# Reshaping a minibinder against a DUF6883 domain

Our starting design is a 63-residue minibinder that rests its first and third helices against the target, a DUF6883 domain-containing protein from Synechococcales.

Here is the target: MITPISLDFPLAKAEYLLTRVAEPGKGGDKRNYWQNILGFRSAEEIRKAILDEITVEKLKPQGMHPYGDRLVAIIQIDTPLGRSQSILTIWLVPFEAKIARFITAIPNHQKR

And here is the starting binder: SNEEAENALQNLFMAFWAALKNAGDPEGLARFKRIMAELQRETGSYQVETFWDIVEDAEEQEQ

Folding the sequences together gives this model.
């Protein structure tokens, strides 16, 4: 079990959330969710909203696979529309590393 | 538990994808993509939904 000591959230990953549209076999439409449903207008707003709530202690290991250790955290973020939103964040710790890199975030579809 | 089963499934998906890429099997990759798309439609599982985000990140790191 890997316990990272820090987080890496490249701005490009937040830009990915604002630019990724649905493709067959490639998952959901991220731009529509982050921009139109949640009201975020910049990658910096998304990155700040997530970083304000995430801590390494919230990351739960999900198992080792070919690219490293996958970690998940469910957090509540403030949105530009004034609502708190529950999101599921996905992070990866590359092998031999101690830094969790942000991969993506999606709506938290799980029951409470 | 269901969460543990879903996590194991994600890890299996990643292992299959990696094996198909290493074998250079383009028809296998296309077939796997179709299967994943069907699972996404049928289940809506976040494990299926985020699989491609992880693959894209991993391929970015390889370049």
């Amino acid at each position: 079990m890997i316990t990272p000591i820090s987080l890496d959230f490249p701005l490009a990953k937040a830009e990915y959330l604002l630019t990724r549209v649905a493709e067959p076999g490639k998952g959901g439409d991220k731009r529509n969710y982050w921009q139109n449903i949640l009201g975020f207008r910049s990658a910096e707003e998304i990155r700040k909203a997530i970083l304000d709530e995430i801590t390494v202690e919230k990351l739960k290991p999900q198992g080792m696979h070919p690219y490293g250790d996958r970690l998940v955290a469910i957090i509540q973020i403030d949105t530009p529309l004034g609502r708190s939103q529950s999101i599921l964040t996905i992070w990866l710790v590359p092998f031999e590393a101690k830094i969790a890199r942000f991969i993506t975030a999606i709506p938290n579809h799980q029951k409470r | 538990s269901n969460e543990e089963a879903e996590n194991a499934l994600q890890n299996l998906f990643m292992a299959f994808w990696a094996a198909l890429k290493n074998a250079g099997d383009p028809e296998g990759l296309a077939r796997f993509k179709r299967i994943m798309a069907e699972l996404q439609r049928e289940t809506g599982s976040y494990q299926v939904e985020t699989f491609w985000d992880i693959v894209e990140d991993a391929e970015e790191q390889e370049q």

Helix 1 lies along the target's Gln62, His65, Pro66, Tyr67 and Arg70. Helix 3 covers the target's Ile90 and Ile106, and its acidic side chains meet Lys13, Arg20, Lys30 and Arg101.

Every structure and outcome we discuss is computed, not measured. Each step mutates the best design so far, which we call the baseline.

## Step 1: F16E

Versus the baseline, the F16E variant is predicted to be about an equally good binder. Neither phenylalanine nor glutamate at this helix 1 position keeps steady contact with the target, which may be why so different a side chain matters so little. We leave the baseline unchanged.

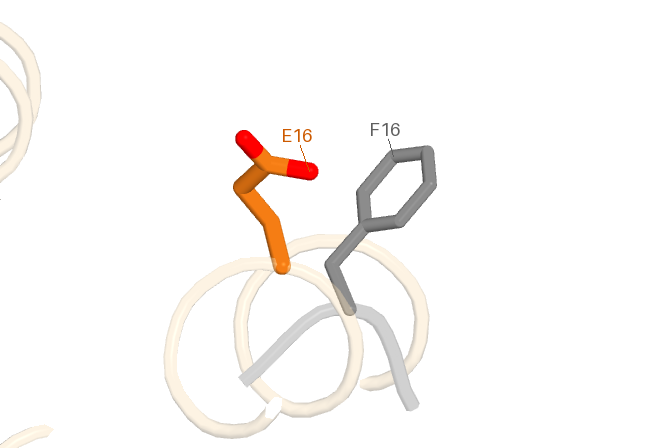
F16E, with no target residue close enough to draw; in close-ups, old side chains are gray, new ones orange and target residues blue. Here and below, any dashes link polar atoms that lie close in one sampled model; only those that persist from model to model count as bonds in the text.

## Step 2: W17F/N22R/W52L

Put simply, W17F/N22R/W52L makes the modelled binder stick more tightly, and it becomes our baseline. In helix 1, Phe17 settles against the target's Tyr67, which tryptophan only grazed, while position 22 stays out of contact. In helix 3, Leu52 gives up tryptophan's hydrogen bond to the target's Gly25 backbone and lies against Lys26 and Gly27. The binder's Arg41 also gains backbone hydrogen bonds to that loop. We cannot divide the credit among these mutations.

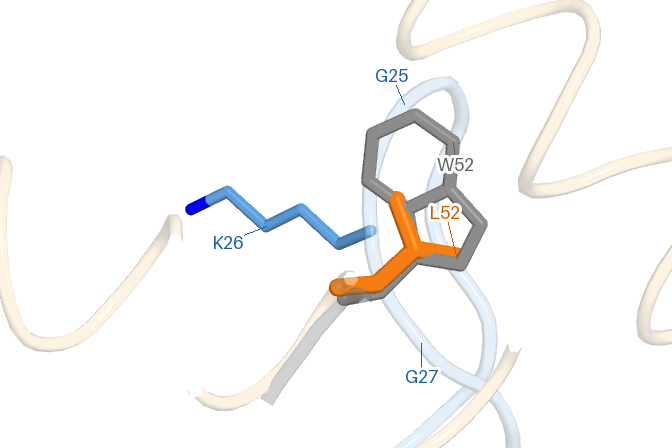
W52L beside the target's Gly25, Lys26 and Gly27.

## Step 3: K33D/E56M

Next we evaluate K33D/E56M, which is expected to bind more weakly than the baseline. Asp33, in helix 2, adds a hydrogen bond to the target's Gly25 backbone, but neutral Met56, in helix 3, forfeits glutamate's salt bridges to Arg20 and Lys26. That loss is a plausible cause, although the whole binder also shifts. We drop the pair.

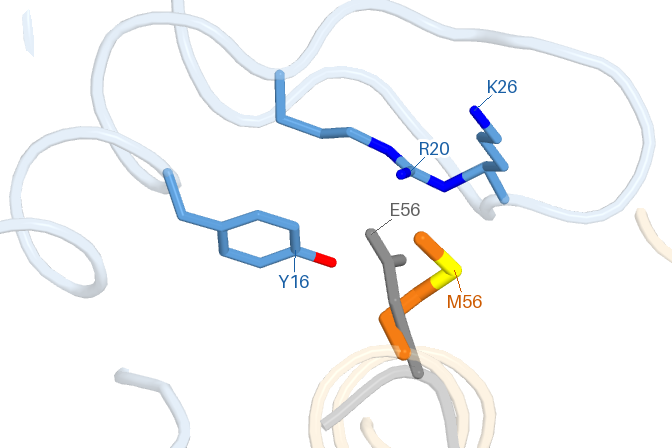
E56M with the target's Tyr16, Arg20 and Lys26.

## Step 4: L52Y

Against the baseline, L52Y is predicted to be the weaker binder. Tyrosine keeps leucine's contacts and adds the target's Gly25, yet the binder's Lys33 and Arg41 lose contacts with the same loop. Perhaps a bulky ring disturbs how its neighbours fit. Leucine stays.

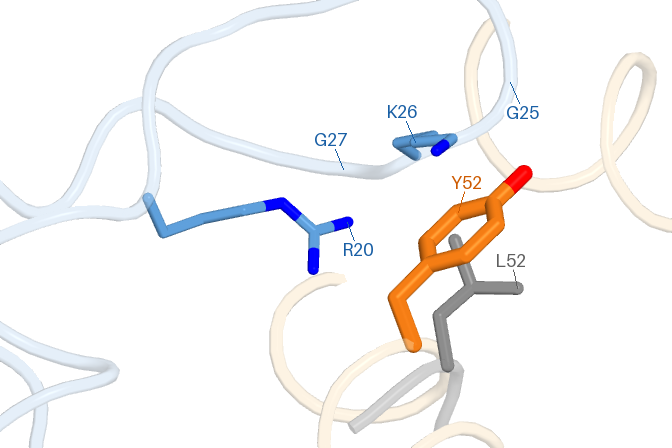
L52Y with the target's Arg20, Gly25, Lys26 and Gly27.

## Step 5: A37S/T50I

A37S/T50I tightens the predicted grip, so we carry both forward. Where alanine merely touched the loop, Ser37 in helix 2 hydrogen-bonds to the backbone of the target's Glu23, Gly25 and Lys26. In helix 3, Ile50 keeps threonine's partners, Ile90 and Ile106, but offers them a fully nonpolar surface. Either mutation could be helping.

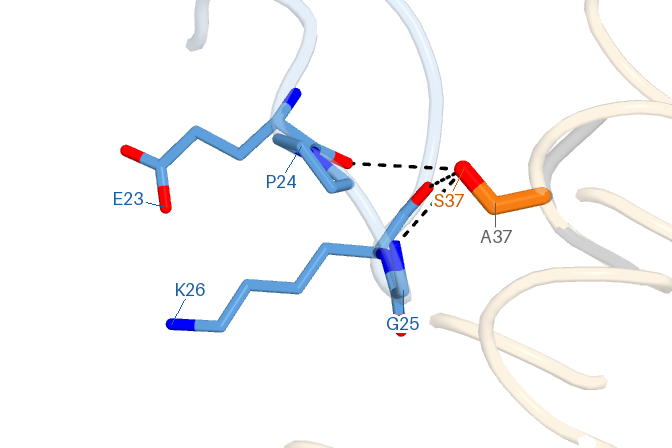
A37S beside the target's Glu23, Pro24, Gly25 and Lys26.

## Step 6: N11L/D57Y

Now take N11L/D57Y, whose computed binding is weaker than the baseline's. Leu11, in helix 1, loses asparagine's hydrogen bond to the target's Arg70. Tyr57, in helix 3, reaches Leu92 and hydrogen-bonds to Arg101, but sacrifices aspartate's salt bridges to Lys13 and Arg101. The added bulk apparently cannot repay the polar losses, and we keep neither mutation.

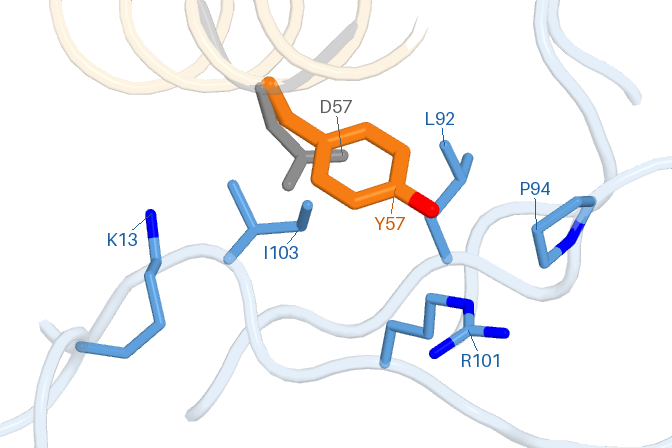
D57Y among the target's Lys13, Leu92, Pro94, Arg101 and Ile103.

## Step 7: A58I

Compared with the baseline, A58I is predicted to be the stronger binder, and we adopt it. This helix 3 position touches the target's Tyr67 both before and after. With no new partner to point to, we infer that isoleucine's branched side chain covers the ring more snugly than alanine's methyl.

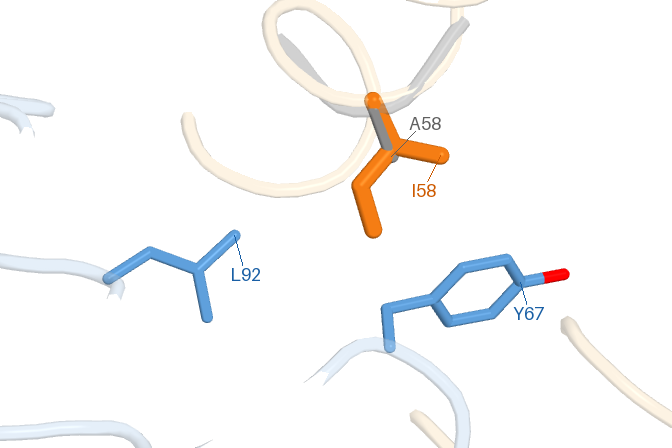
A58I with the target's Tyr67 and Leu92.

## Step 8: F16E/I54M

F16E/I54M makes the modelled binder hold on more tightly and gives us a new baseline. Glu16 again has no steady partner. In helix 3, Ile54 only brushed the target, whereas the longer, flexible Met54 nestles against Arg70, Leu92 and Ile103. Since F16E alone was neutral on the starting design, methionine probably supplies the gain.

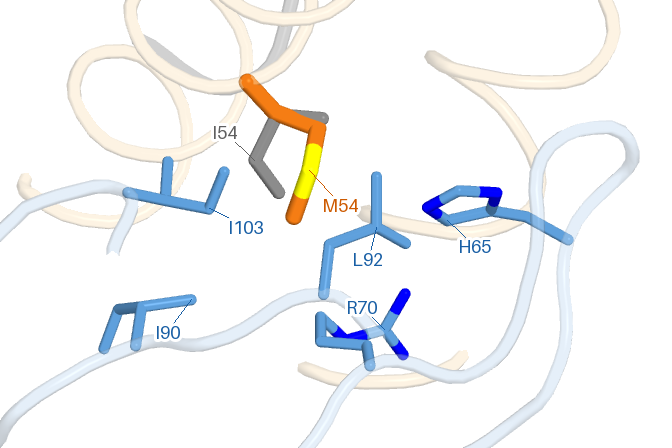
I54M among the target's His65, Arg70, Ile90, Leu92 and Ile103.

## Step 9: R34N/E49R/L52K

We evaluate R34N/E49R/L52K and find weaker predicted binding. Position 34, in helix 2, loses only a marginal contact. In helix 3, Glu49 had a salt bridge to the target's Lys30 and a hydrogen bond to the Gly28 backbone; arginine loses both and sets positive charge beside positive charge. Lys52 also lets go of the loop. Repulsion and lost packing may both contribute, and the baseline stands.

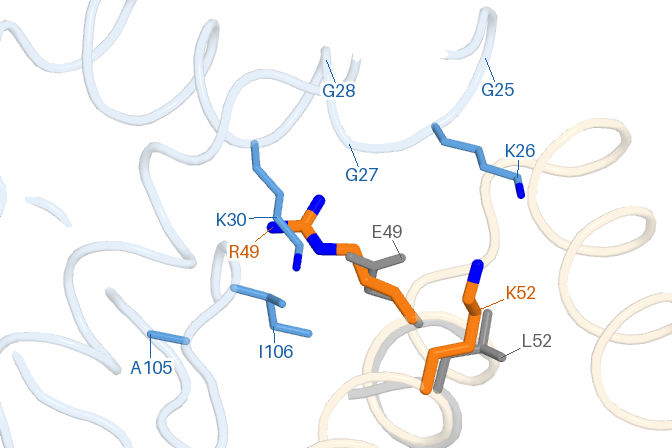
E49R and L52K with the target's Gly25 to Gly28, Lys30, Ala105 and Ile106.

## Step 10: L52M/E56Q/I58M

Versus the baseline, L52M/E56Q/I58M is expected to be a far weaker binder. Met52 retains leucine's partners. Met58 spreads onto the target's His65 and Pro66, while the binder's Met14 and Phe17 lose Tyr67. Gln56, lacking a charge, abandons the salt bridges to Arg20 and Lys26, echoing step 3. We cannot isolate the cause, and discard the set.

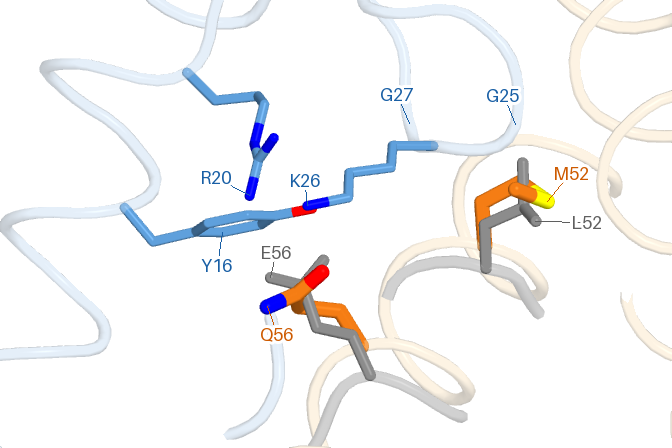
L52M and E56Q with the target's Tyr16, Arg20 and Gly25 to Gly27.

## Step 11: A8L/R34E

With A8L/R34E, the binder is predicted to stick about as before. Position 8, in helix 1, has no steady partner, and position 34 just skims the target's Gly25 with either charge. The binder's Arg41 loses some loop contacts at no evident cost, which the contacts leave unexplained. We keep the baseline.

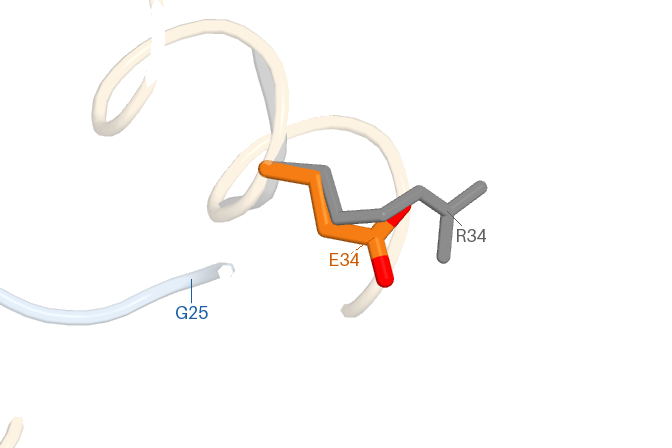
R34E near the target's Gly25.

## Step 12: E3R/I58F/Q61G

Consider E3R/I58F/Q61G, which is computed to bind far more weakly than the baseline. Arg3, in helix 1, loses glutamate's hydrogen bond to the target's Gln62. Phe58 still meets Tyr67, though a rigid ring may fit less well. Gly61 removes glutamine's contact with Arg101 and could loosen the end of helix 3. Any of these might matter, and none goes forward.

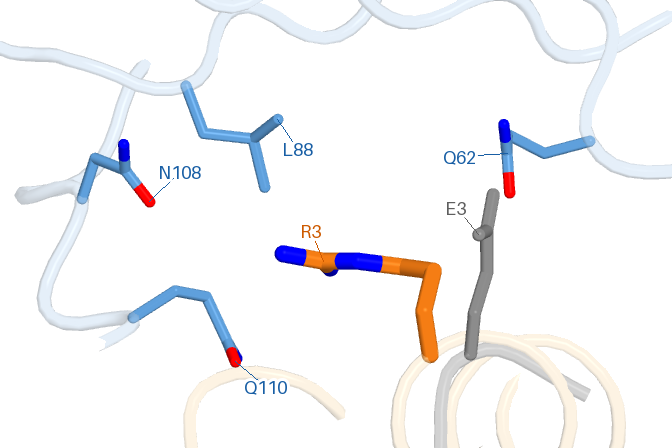
E3R with the target's Gln62, Leu88, Asn108 and Gln110.

## Step 13: R41Q/D53V

Relative to the baseline, R41Q/D53V is predicted to be much the weaker binder. In helix 2, the shorter Gln41 loses arginine's hydrogen bonds to the backbone of the target's Glu23, Lys26 and Gly27. In helix 3, Val53 still touches Tyr16, but cannot reproduce aspartate's hydrogen bonds to Tyr16 and Thr104 or its salt bridge to Lys30. Both polar networks go at once, so we cannot rank them. The baseline stays.

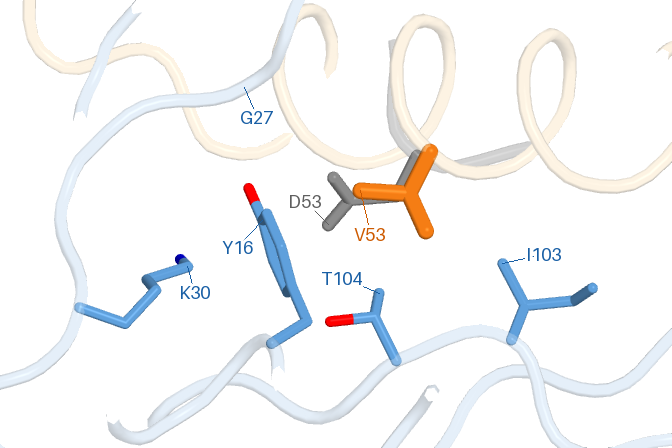
D53V among the target's Tyr16, Gly27, Lys30, Ile103 and Thr104.

## Step 14: V48I

V48I leaves the modelled grip about as it was. Although it sits in helix 3, neither side chain steadily contacts the target, so the extra carbon presumably has nothing to offer the interface. We retain valine.

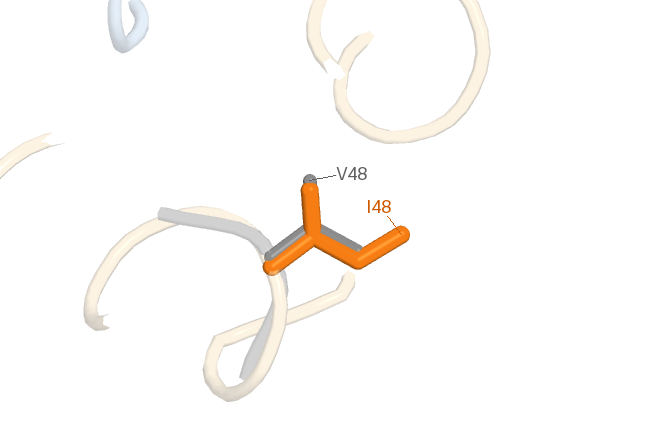
V48I, with no target residue close enough to draw.

## Step 15: L52A/Q61N

Evaluating L52A/Q61N, we get far weaker predicted binding. Asn61 preserves the contact with the target's Arg101, but Ala52 no longer reaches Lys26 or Gly27, and the binder's Ser37 and Arg41 lose hydrogen bonds to that loop. Leucine may help seat the loop, though this pair does not isolate its role. We set both mutations aside.

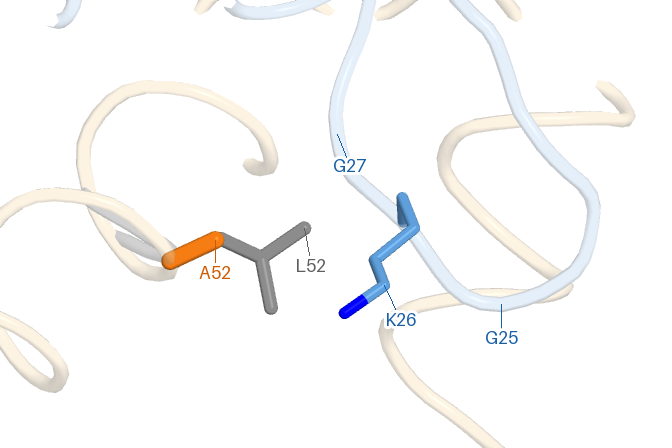
L52A beside the target's Gly25, Lys26 and Gly27.

## Step 16: Q10F/K33M

Beside the baseline, Q10F/K33M is expected to bind about equally well. Phe10, in helix 1, keeps glutamine's contact with the target's Arg70 and adds His65, while Met33 touches Gly25 as lysine did. The binder's Glu3 and Asn7 lose bonds to Gln62, so gains and losses may cancel. The baseline is unchanged.

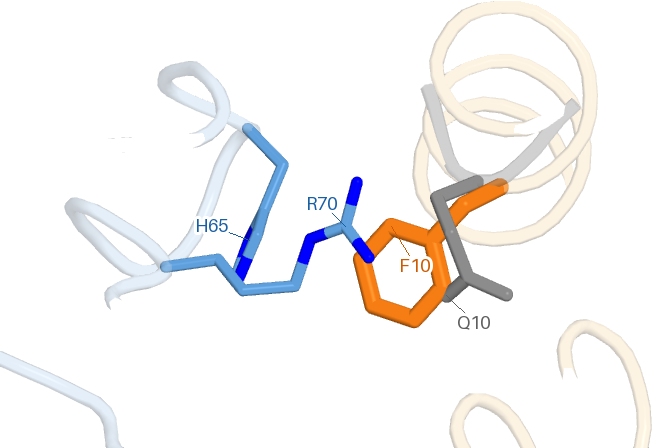
Q10F with the target's His65 and Arg70.

## What this target wants

Our best design comes from step 8 and carries F16E/W17F/N22R/A37S/T50I/W52L/I54M/A58I. Its modelled interface is confident, and it is predicted to bind far better than the start.

Here is its sequence: SNEEAENALQNLFMAEFAALKRAGDPEGLARFKRIMSELQRETGSYQVEIFLDMVEDIEEQEQ

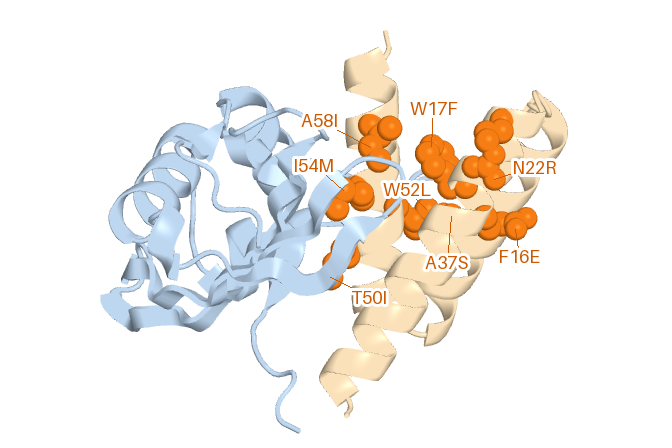
The final complex, with the target pale blue, the binder pale orange and side chains that differ from the start as orange spheres.

So what do the predictions favor? First, acidic residues along helix 3: Glu49, Asp53, Glu56 and Asp57, facing the target's Lys13, Arg20, Lys26, Lys30 and Arg101. Every variant that removed one of these charges fared worse, though always alongside other mutations.

Second, they favor well-fitted nonpolar side chains: the binder's Ile50 against Ile90 and Ile106, Met54 against Leu92 and Ile103, and Phe17 and Ile58 against Tyr67.

Third, they favor holding the target's loop from Glu23 to Gly27 by its backbone, with hydrogen-bond donors such as Ser37 and Arg41 and a medium-sized Leu52 alongside.

The binder's positions 8, 16, 34 and 48 look tolerant. What the predictions discourage is positive charge beside the target's Lys30, a bulky ring or a tiny side chain at binder position 52, and trading salt bridges for extra bulk.